An antibody that binds across a β-strand and a neighbouring loop has a mixed chemical problem to solve. Exposed backbone groups, acidic side chains and nonpolar patches lie close together, and each gives up water when it is covered. The site considered here was of this kind, on a bacterial transcriptional regulator of the BolA protein family, and the binder was an antibody Fv. All structures and binding outcomes below were predicted by computation, and none was measured.

Target sequence: MAMPAAEIEAMIRAALPDAIVEITDLAGDGDHYSARVVSQAFAGLTRVKQHKLVYDALGGRMGGQLHALQLTTSVPN

Starting design: VH: EVQLVQSGAEVKKPGSSVKVSCKASGGTSRSINSSWVRQAPGQGLEWMGGIHLDSGTTNYAQKFQGRVTITADESTSTAYMELSSLRSEDTAVYYCARWTMNDDMVIQVSWGQGTLVTVSS VL: NFMLTQPHSVSESPGKTVTISCTRSSGNIDRNAVYWYQQRPGSAPTTVIYRNDKRPSGVPDRFSGSIDSSSNSASLTISGLKTEDEADYYCQSTDDSVNVRVFGGGTKLTVL

Modelled complex:
Amino acid sequence: MAMPAAEIEAMIRAALPDAIVEITDLAGDGDHYSARVVSQAFAGLTRVKQHKLVYDALGGRMGGQLHALQLTTSVPN
Amino acid sequence: EVQLVQSGAEVKKPGSSVKVSCKASGGTSRSINSSWVRQAPGQGLEWMGGIHLDSGTTNYAQKFQGRVTITADESTSTAYMELSSLRSEDTAVYYCARWTMNDDMVIQVSWGQGTLVTVSS
Amino acid sequence: NFMLTQPHSVSESPGKTVTISCTRSSGNIDRNAVYWYQQRPGSAPTTVIYRNDKRPSGVPDRFSGSIDSSSNSASLTISGLKTEDEADYYCQSTDDSVNVRVFGGGTKLTVL
């Protein structure tokens, strides 16, 4: 399943309107990404719950391919 | 680490076609892309196209669209590049390159030894 | 489509440090991982940096890669230069708007 980085970013920002999103296509294949997501919505959440918010924003499109997204989440300074 | 061995050098006439093979062996990481890159004498590396090995989807540089066909045979771990309507400007060394990835997202890019294709009358 | 621009040549003495730049003409350098390849005369390329700043097994730690978002560029740095480092060096990234791989024009490194 190939999904452009811009589409991934748009889905995350639709679910987390304040998010700062940095997405990198690691292998040039549209299949393996790293993403750094910064949002106030992560405040008070464990890393697992923060990551779940991001996965949910993708509507399950990356759910069966969790190994294809290396995710870093944080709260704004 | 995967090893890539390409077919031997070819001498071709203008207007003909060439098909170069690239056999992968060894290594345990999953192959994700097989690409072809050529290098004309004294020139830099020029990407021609590639195939995503999970989906079979091909992508070609615009310059080669319509003249290049890239395929892969999973049963023999071999990728192929066919270039048609050859002209003298196609004289180059043709390399295959393969991206592999393990479960920790360590990516290896392996290169074949190159295949010299000479196009002359 | 974007281009990756490298200097045509660089030179430096054994034991010193050289940096080879790779500037992306449009779009964000951070969007697509940068790879670096070494090609000695008469030989196939080999990979010295993958995913911006990571070294494959067997590549000496004097090779390092970096990204500078403000200049929209990647760099390959080689410290403790040896004569065996004399080669052509290419950066490579991907234009995911058209799913093509983009190579820089190459840099000839001379170790004097």

Binder residues are marked HC for the heavy chain or LC for the light chain, and unmarked residues belong to the target. Numbering runs sequentially along each chain and follows no antibody scheme. Each variant was compared with the baseline, the best design up to that point, which at first was the starting design.

HC I107L scored below the baseline. The original isoleucine, in CDR-H3, rested against L26 and A27 at the start of a target loop. With leucine, the model could not place the antibody reliably, so no new contacts could be read. The two side chains are equal in size and both nonpolar, which suggests that shape mattered here.

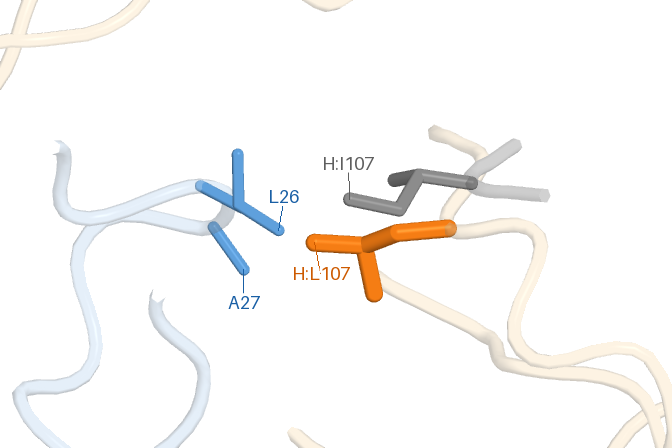
HC I107L overlaid on the baseline pose near L26 and A27, with the old side chain in gray, the new one in orange and target residues in blue. Throughout, dashed lines are the polar contacts of just the one model drawn; only those that persist from model to model count as bonds in the text.

With HC I107R, predicted affinity decreased. A long, charged side chain replaced the isoleucine that had touched L26 and A27, and the binding geometry became uncertain. Those nonpolar neighbours probably offered little to compensate for stripping water from an arginine.

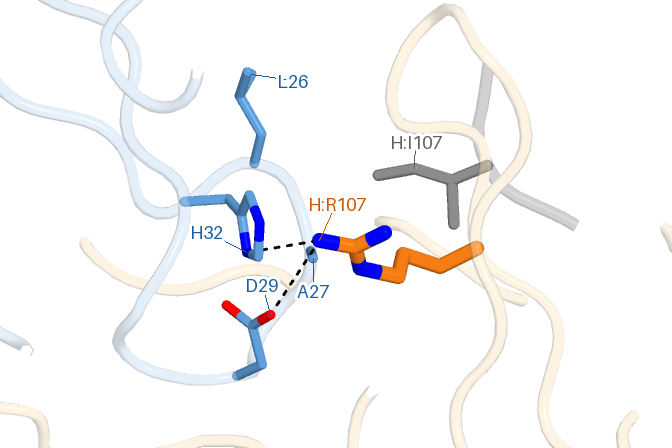
HC I107R, shown with L26, A27, D29 and H32.

LC R31V was predicted to bind worse. This CDR-L1 arginine lay against A5, formed a salt bridge with E9 in the same helix, and hydrogen-bonded to the backbone of I23, while its own backbone paired with that of D25. The valine variant gave no dependable pose. Valine could in principle keep the backbone pairing, so the loss of side-chain reach and polar contacts was the likelier cause.

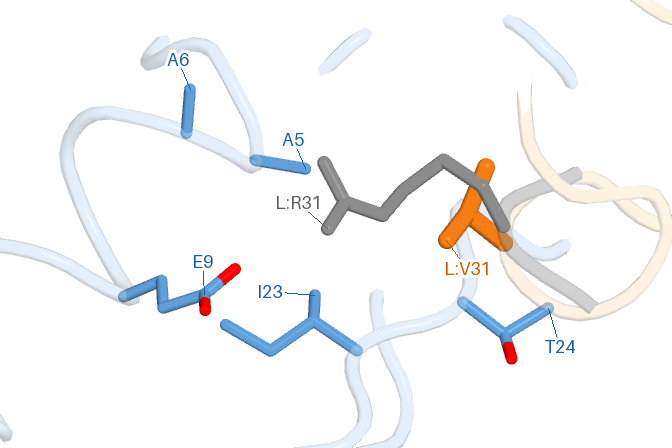
LC R31V superimposed on the baseline pose, with A5, A6, E9, I23 and T24.

LC R101L was computed to be unfavorable. In the baseline, this CDR-L3 arginine donated a hydrogen bond to the backbone of A27. A leucine side chain has no donor, which may be why the model no longer settled on a clear arrangement of the complex.

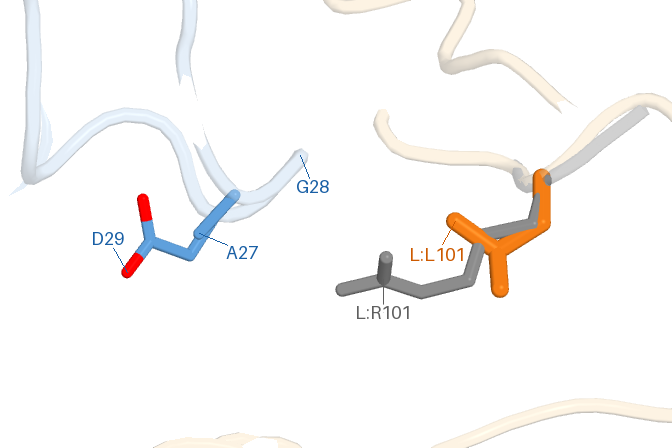
LC R101L laid onto the baseline pose beside A27, G28 and D29.

LC R101S also scored below the baseline, and its placement was likewise uncertain. Serine can form hydrogen bonds, but it is probably too short to reach the A27 backbone as arginine did. Together with the leucine result, this suggested that neither bulk nor polarity alone could replace a long, positively charged donor.

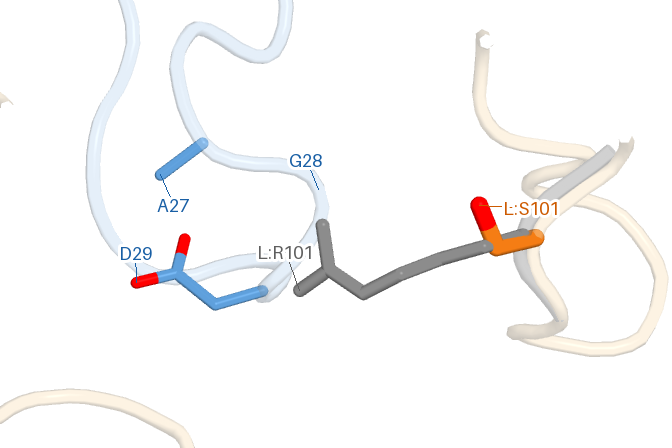
LC R101S laid onto the baseline pose beside A27, G28 and D29.

HC I107V was less likely to bind, by the model. Valine keeps the β-branch of isoleucine but has one carbon fewer to offer L26 and A27, and no trustworthy complex emerged. Since leucine and arginine had also fared worse, the position appeared to depend on both the length and the branching of isoleucine.

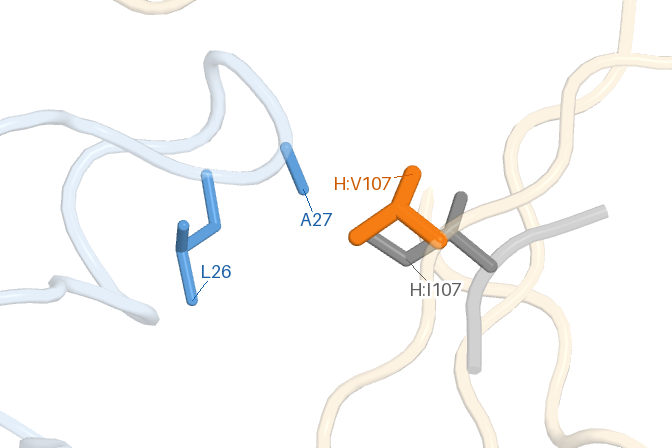
HC I107V next to L26 and A27.

HC R30V decreased predicted affinity. The arginine, in CDR-H1, had hydrogen-bonded to H32 on a target strand. A valine side chain cannot make that bond, a plausible reason for the decline, although the variant's pose was too uncertain to confirm it.

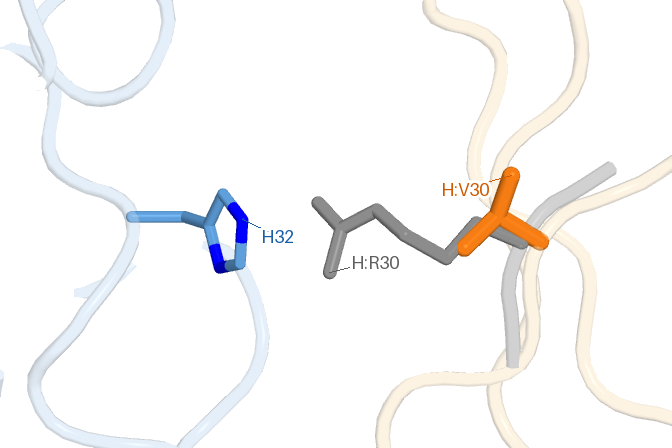
HC R30V overlaid on the baseline pose near H32.

HC M105S was predicted to bind worse than the baseline. This CDR-H3 methionine lay across H32 and Q70, both on strands, whereas the serine variant could not be positioned with confidence. A small polar side chain would presumably leave much of that surface uncovered.

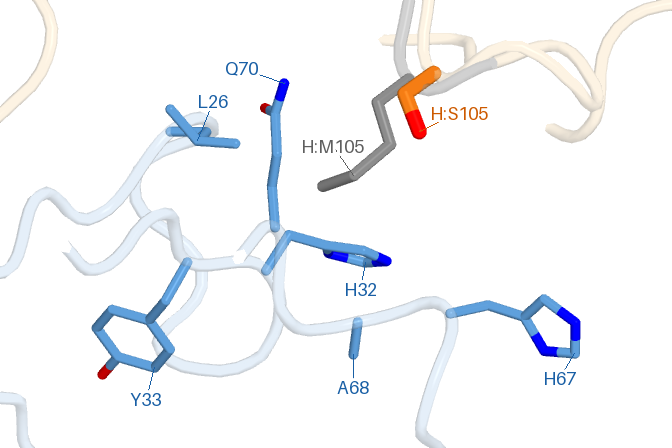
HC M105S superimposed on the baseline pose, with L26, H32, Y33, H67, A68 and Q70.

For HC H52Y, the computed effect was unfavorable. The CDR-H2 histidine had contacted D29 and hydrogen-bonded to D31 in the acidic part of the target loop. Tyrosine left the binding mode unresolved. Its larger ring may have fitted poorly, and it has no way to carry a positive charge toward the aspartates.

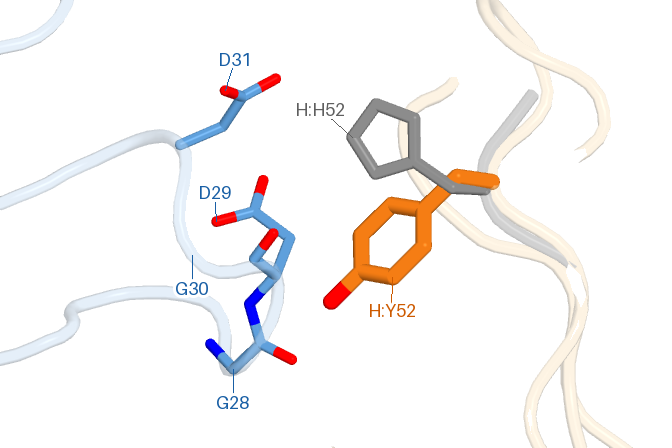
HC H52Y laid onto the baseline pose along G28, D29, G30 and D31.

LC Y35V scored below the baseline. The tyrosine, in CDR-L1, had reached the backbone of L26 with a hydrogen bond. Valine lacks both the hydroxyl and the ring that positions it, so that bond was presumably lost, though the model gave no reliable structure to inspect.

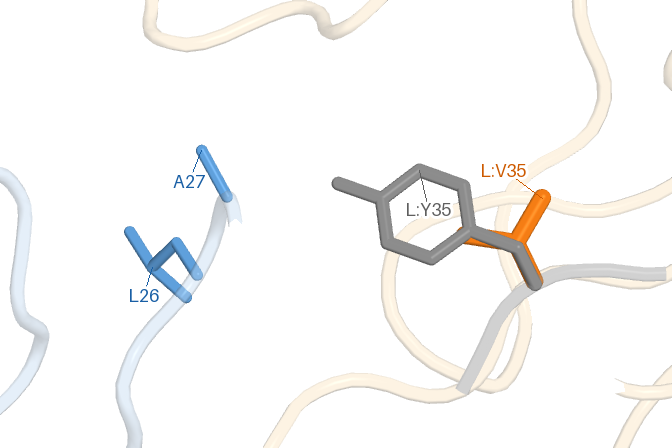
LC Y35V overlaid on the baseline pose near L26 and A27.

LC T94G increased predicted affinity. The CDR-L3 threonine had sat against G28, while the glycine made no consistent contact with the target. Nearby, however, LC D96 exchanged a repulsive approach to D25 for a packing contact with it, and gained a hydrogen bond to the backbone of A5. Removing the branched side chain may have given CDR-L3 the room or flexibility to settle more comfortably. This substitution was carried into the new baseline.

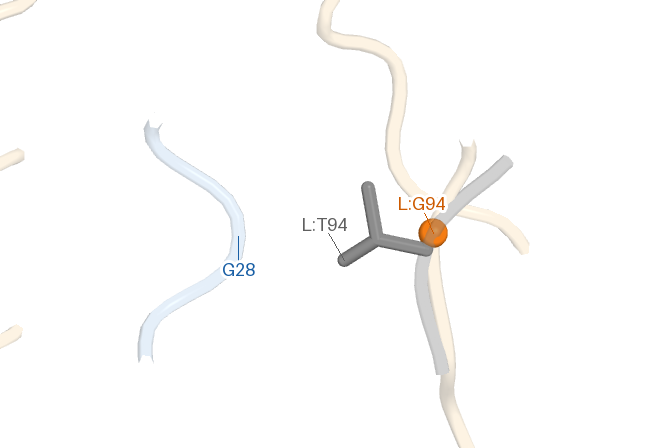
LC T94G beside G28.

HC H52K was predicted to bind better. In the baseline containing LC T94G, the histidine only grazed D29 and D31. Lysine lay along D29, hydrogen-bonded to its backbone and formed a salt bridge with D31. A flexible, positively charged side chain seemed to suit this acidic loop better than the ring of either histidine or tyrosine. The baseline became LC T94G + HC H52K.

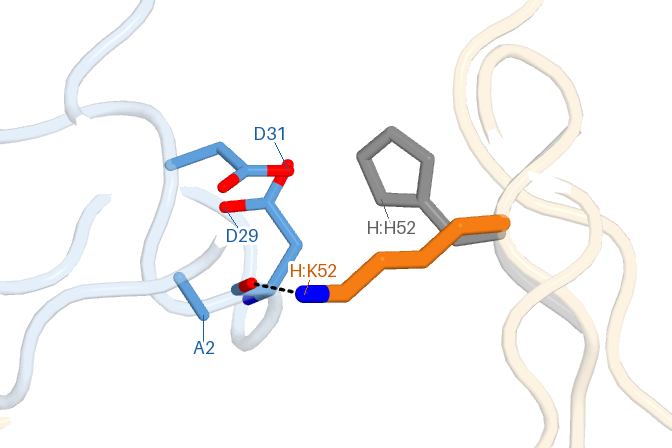
HC H52K, shown with A2, D29 and D31.

HC M105F was computed to be favorable. By this stage the methionine contacted L26, A68 and Q70, and phenylalanine kept these partners while adding L69. Elsewhere, HC K52 gained packing against D31 and HC M101 against L26, while HC I107 lost touch with A27. A broad, rigid ring probably covered the strand surface more fully, in keeping with the poorer result for serine. HC M105F joined the baseline.

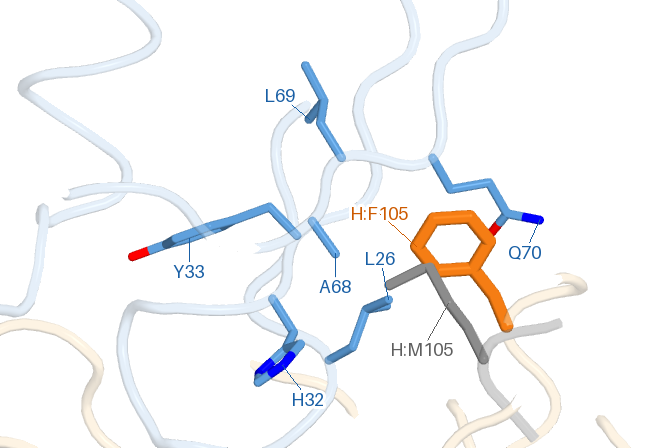
HC M105F among L26, H32, Y33, A68, L69 and Q70.

HC M101I left predicted affinity about the same. The CDR-H3 methionine touched L26 and H32, and isoleucine retained only H32. The L26 contact appeared dispensable, perhaps because other binder side chains already surrounded that leucine. The baseline kept its methionine.

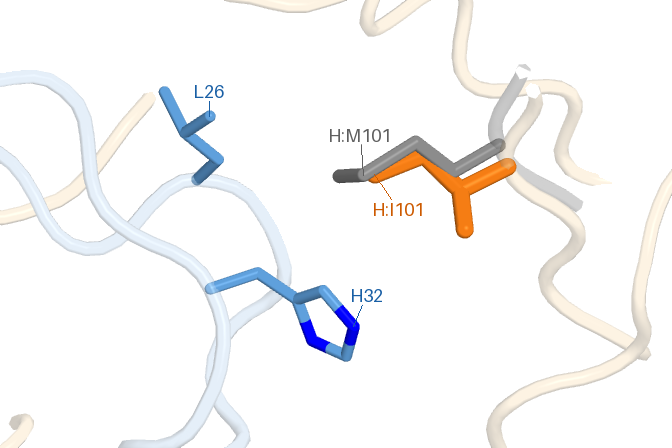
HC M101I next to L26 and H32.

LC D30V scored roughly level with the baseline. This CDR-L1 position hydrogen-bonded to T24 through its own backbone, with either aspartate or valine, which likely explains why so different a side chain was tolerated. HC M101 lost its contact with L26 at no evident cost. The substitution was not carried forward.

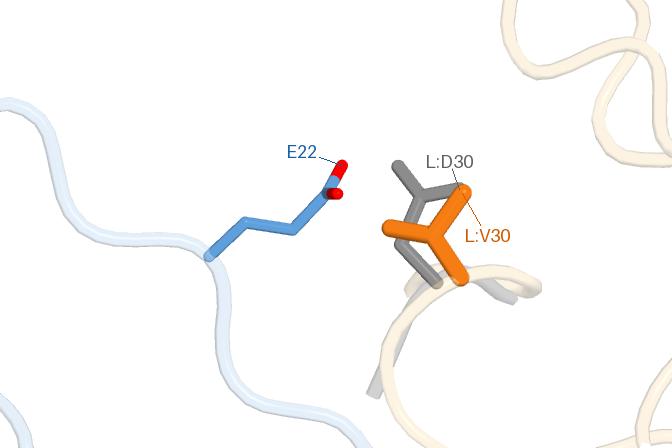
LC D30V, shown with E22.

With HC M101R, the design was less likely to bind, by the model. Arginine gave up the methionine's packing against L26 and H32 and instead hydrogen-bonded to the backbone of H67. Because isoleucine had kept H32 and been tolerated, the loss of that packing or the introduction of a charge was the more probable cause. The baseline was unchanged.

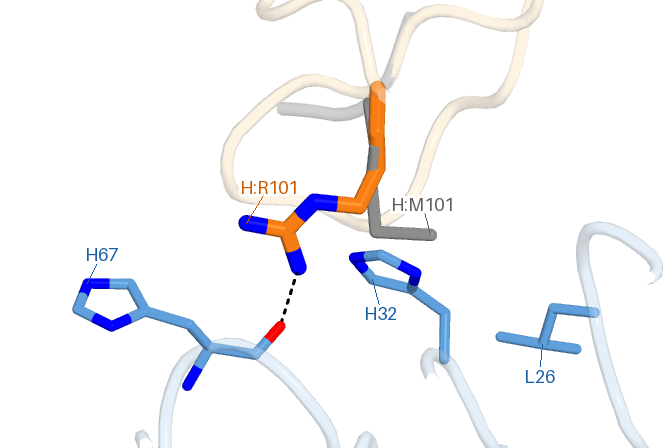
HC M101R near L26, H32 and H67.

LC R31Q lowered predicted affinity. Glutamine preserved the backbone pairing with D25 but lost the arginine's contact with A5 and its salt bridge to E9. LC D96 gained a hydrogen bond to Y33 but again came close to the like charge of D25, and HC M101 lost contact with L26. As with valine, the result suggested that the length and charge of arginine mattered. The substitution was not kept.

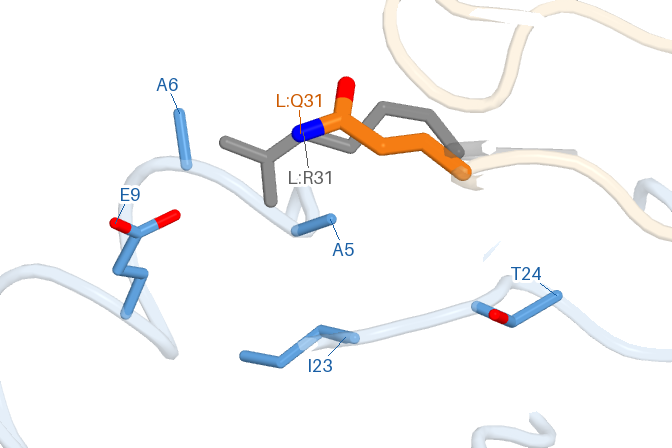
LC R31Q, shown with A5, A6, E9, I23 and T24.

The best design overall was LC T94G + HC H52K + HC M105F. It was predicted to bind far better than the starting design, and the model had moderate confidence in its interface.

Final design: VH: EVQLVQSGAEVKKPGSSVKVSCKASGGTSRSINSSWVRQAPGQGLEWMGGIKLDSGTTNYAQKFQGRVTITADESTSTAYMELSSLRSEDTAVYYCARWTMNDDFVIQVSWGQGTLVTVSS VL: NFMLTQPHSVSESPGKTVTISCTRSSGNIDRNAVYWYQQRPGSAPTTVIYRNDKRPSGVPDRFSGSIDSSSNSASLTISGLKTEDEADYYCQSGDDSVNVRVFGGGTKLTVL

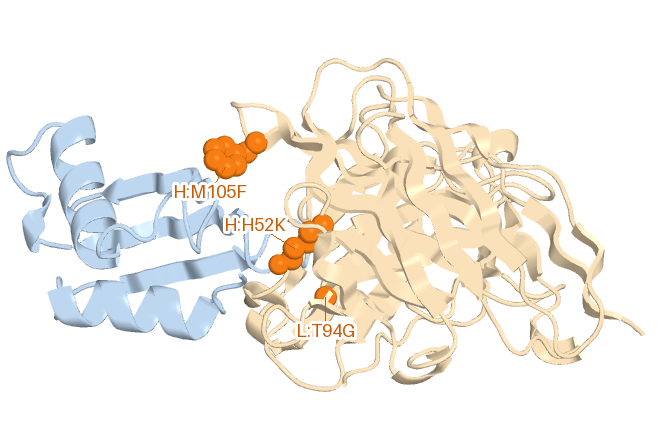
The whole final complex, with the target in pale blue, the binder in pale orange and the substituted positions LC T94G, HC H52K and HC M105F as orange spheres.

The predictions favored a binder that surrounded L26 and its neighbours with well-fitted nonpolar side chains. Phenylalanine was the best residue tried at HC 105, where it also covered A68, L69 and Q70, and isoleucine was preferred at HC 107 even over its close relatives. HC 101 accepted methionine or isoleucine against H32. Around this patch, the model favored long positive side chains facing acidic partners, with lysine at HC 52 for D31 and arginine at LC 31 for E9. Arginine was also preferred to valine at HC 30, although its early bond to H32 was absent from the final interface.

Along the target backbone, the favored design used donors with enough reach, LC Y35 for L26 and LC R101 for A27. It also bonded through its own main chain at LC 30, LC 31 and LC 33, and glycine at LC 94 seemed to help indirectly by easing the repulsion between LC D96 and D25. The changes to avoid, by these predictions, were shortening the long donors, placing tyrosine at HC 52, shrinking HC 105 to serine, and putting arginine into the nonpolar contacts at HC 101 or HC 107.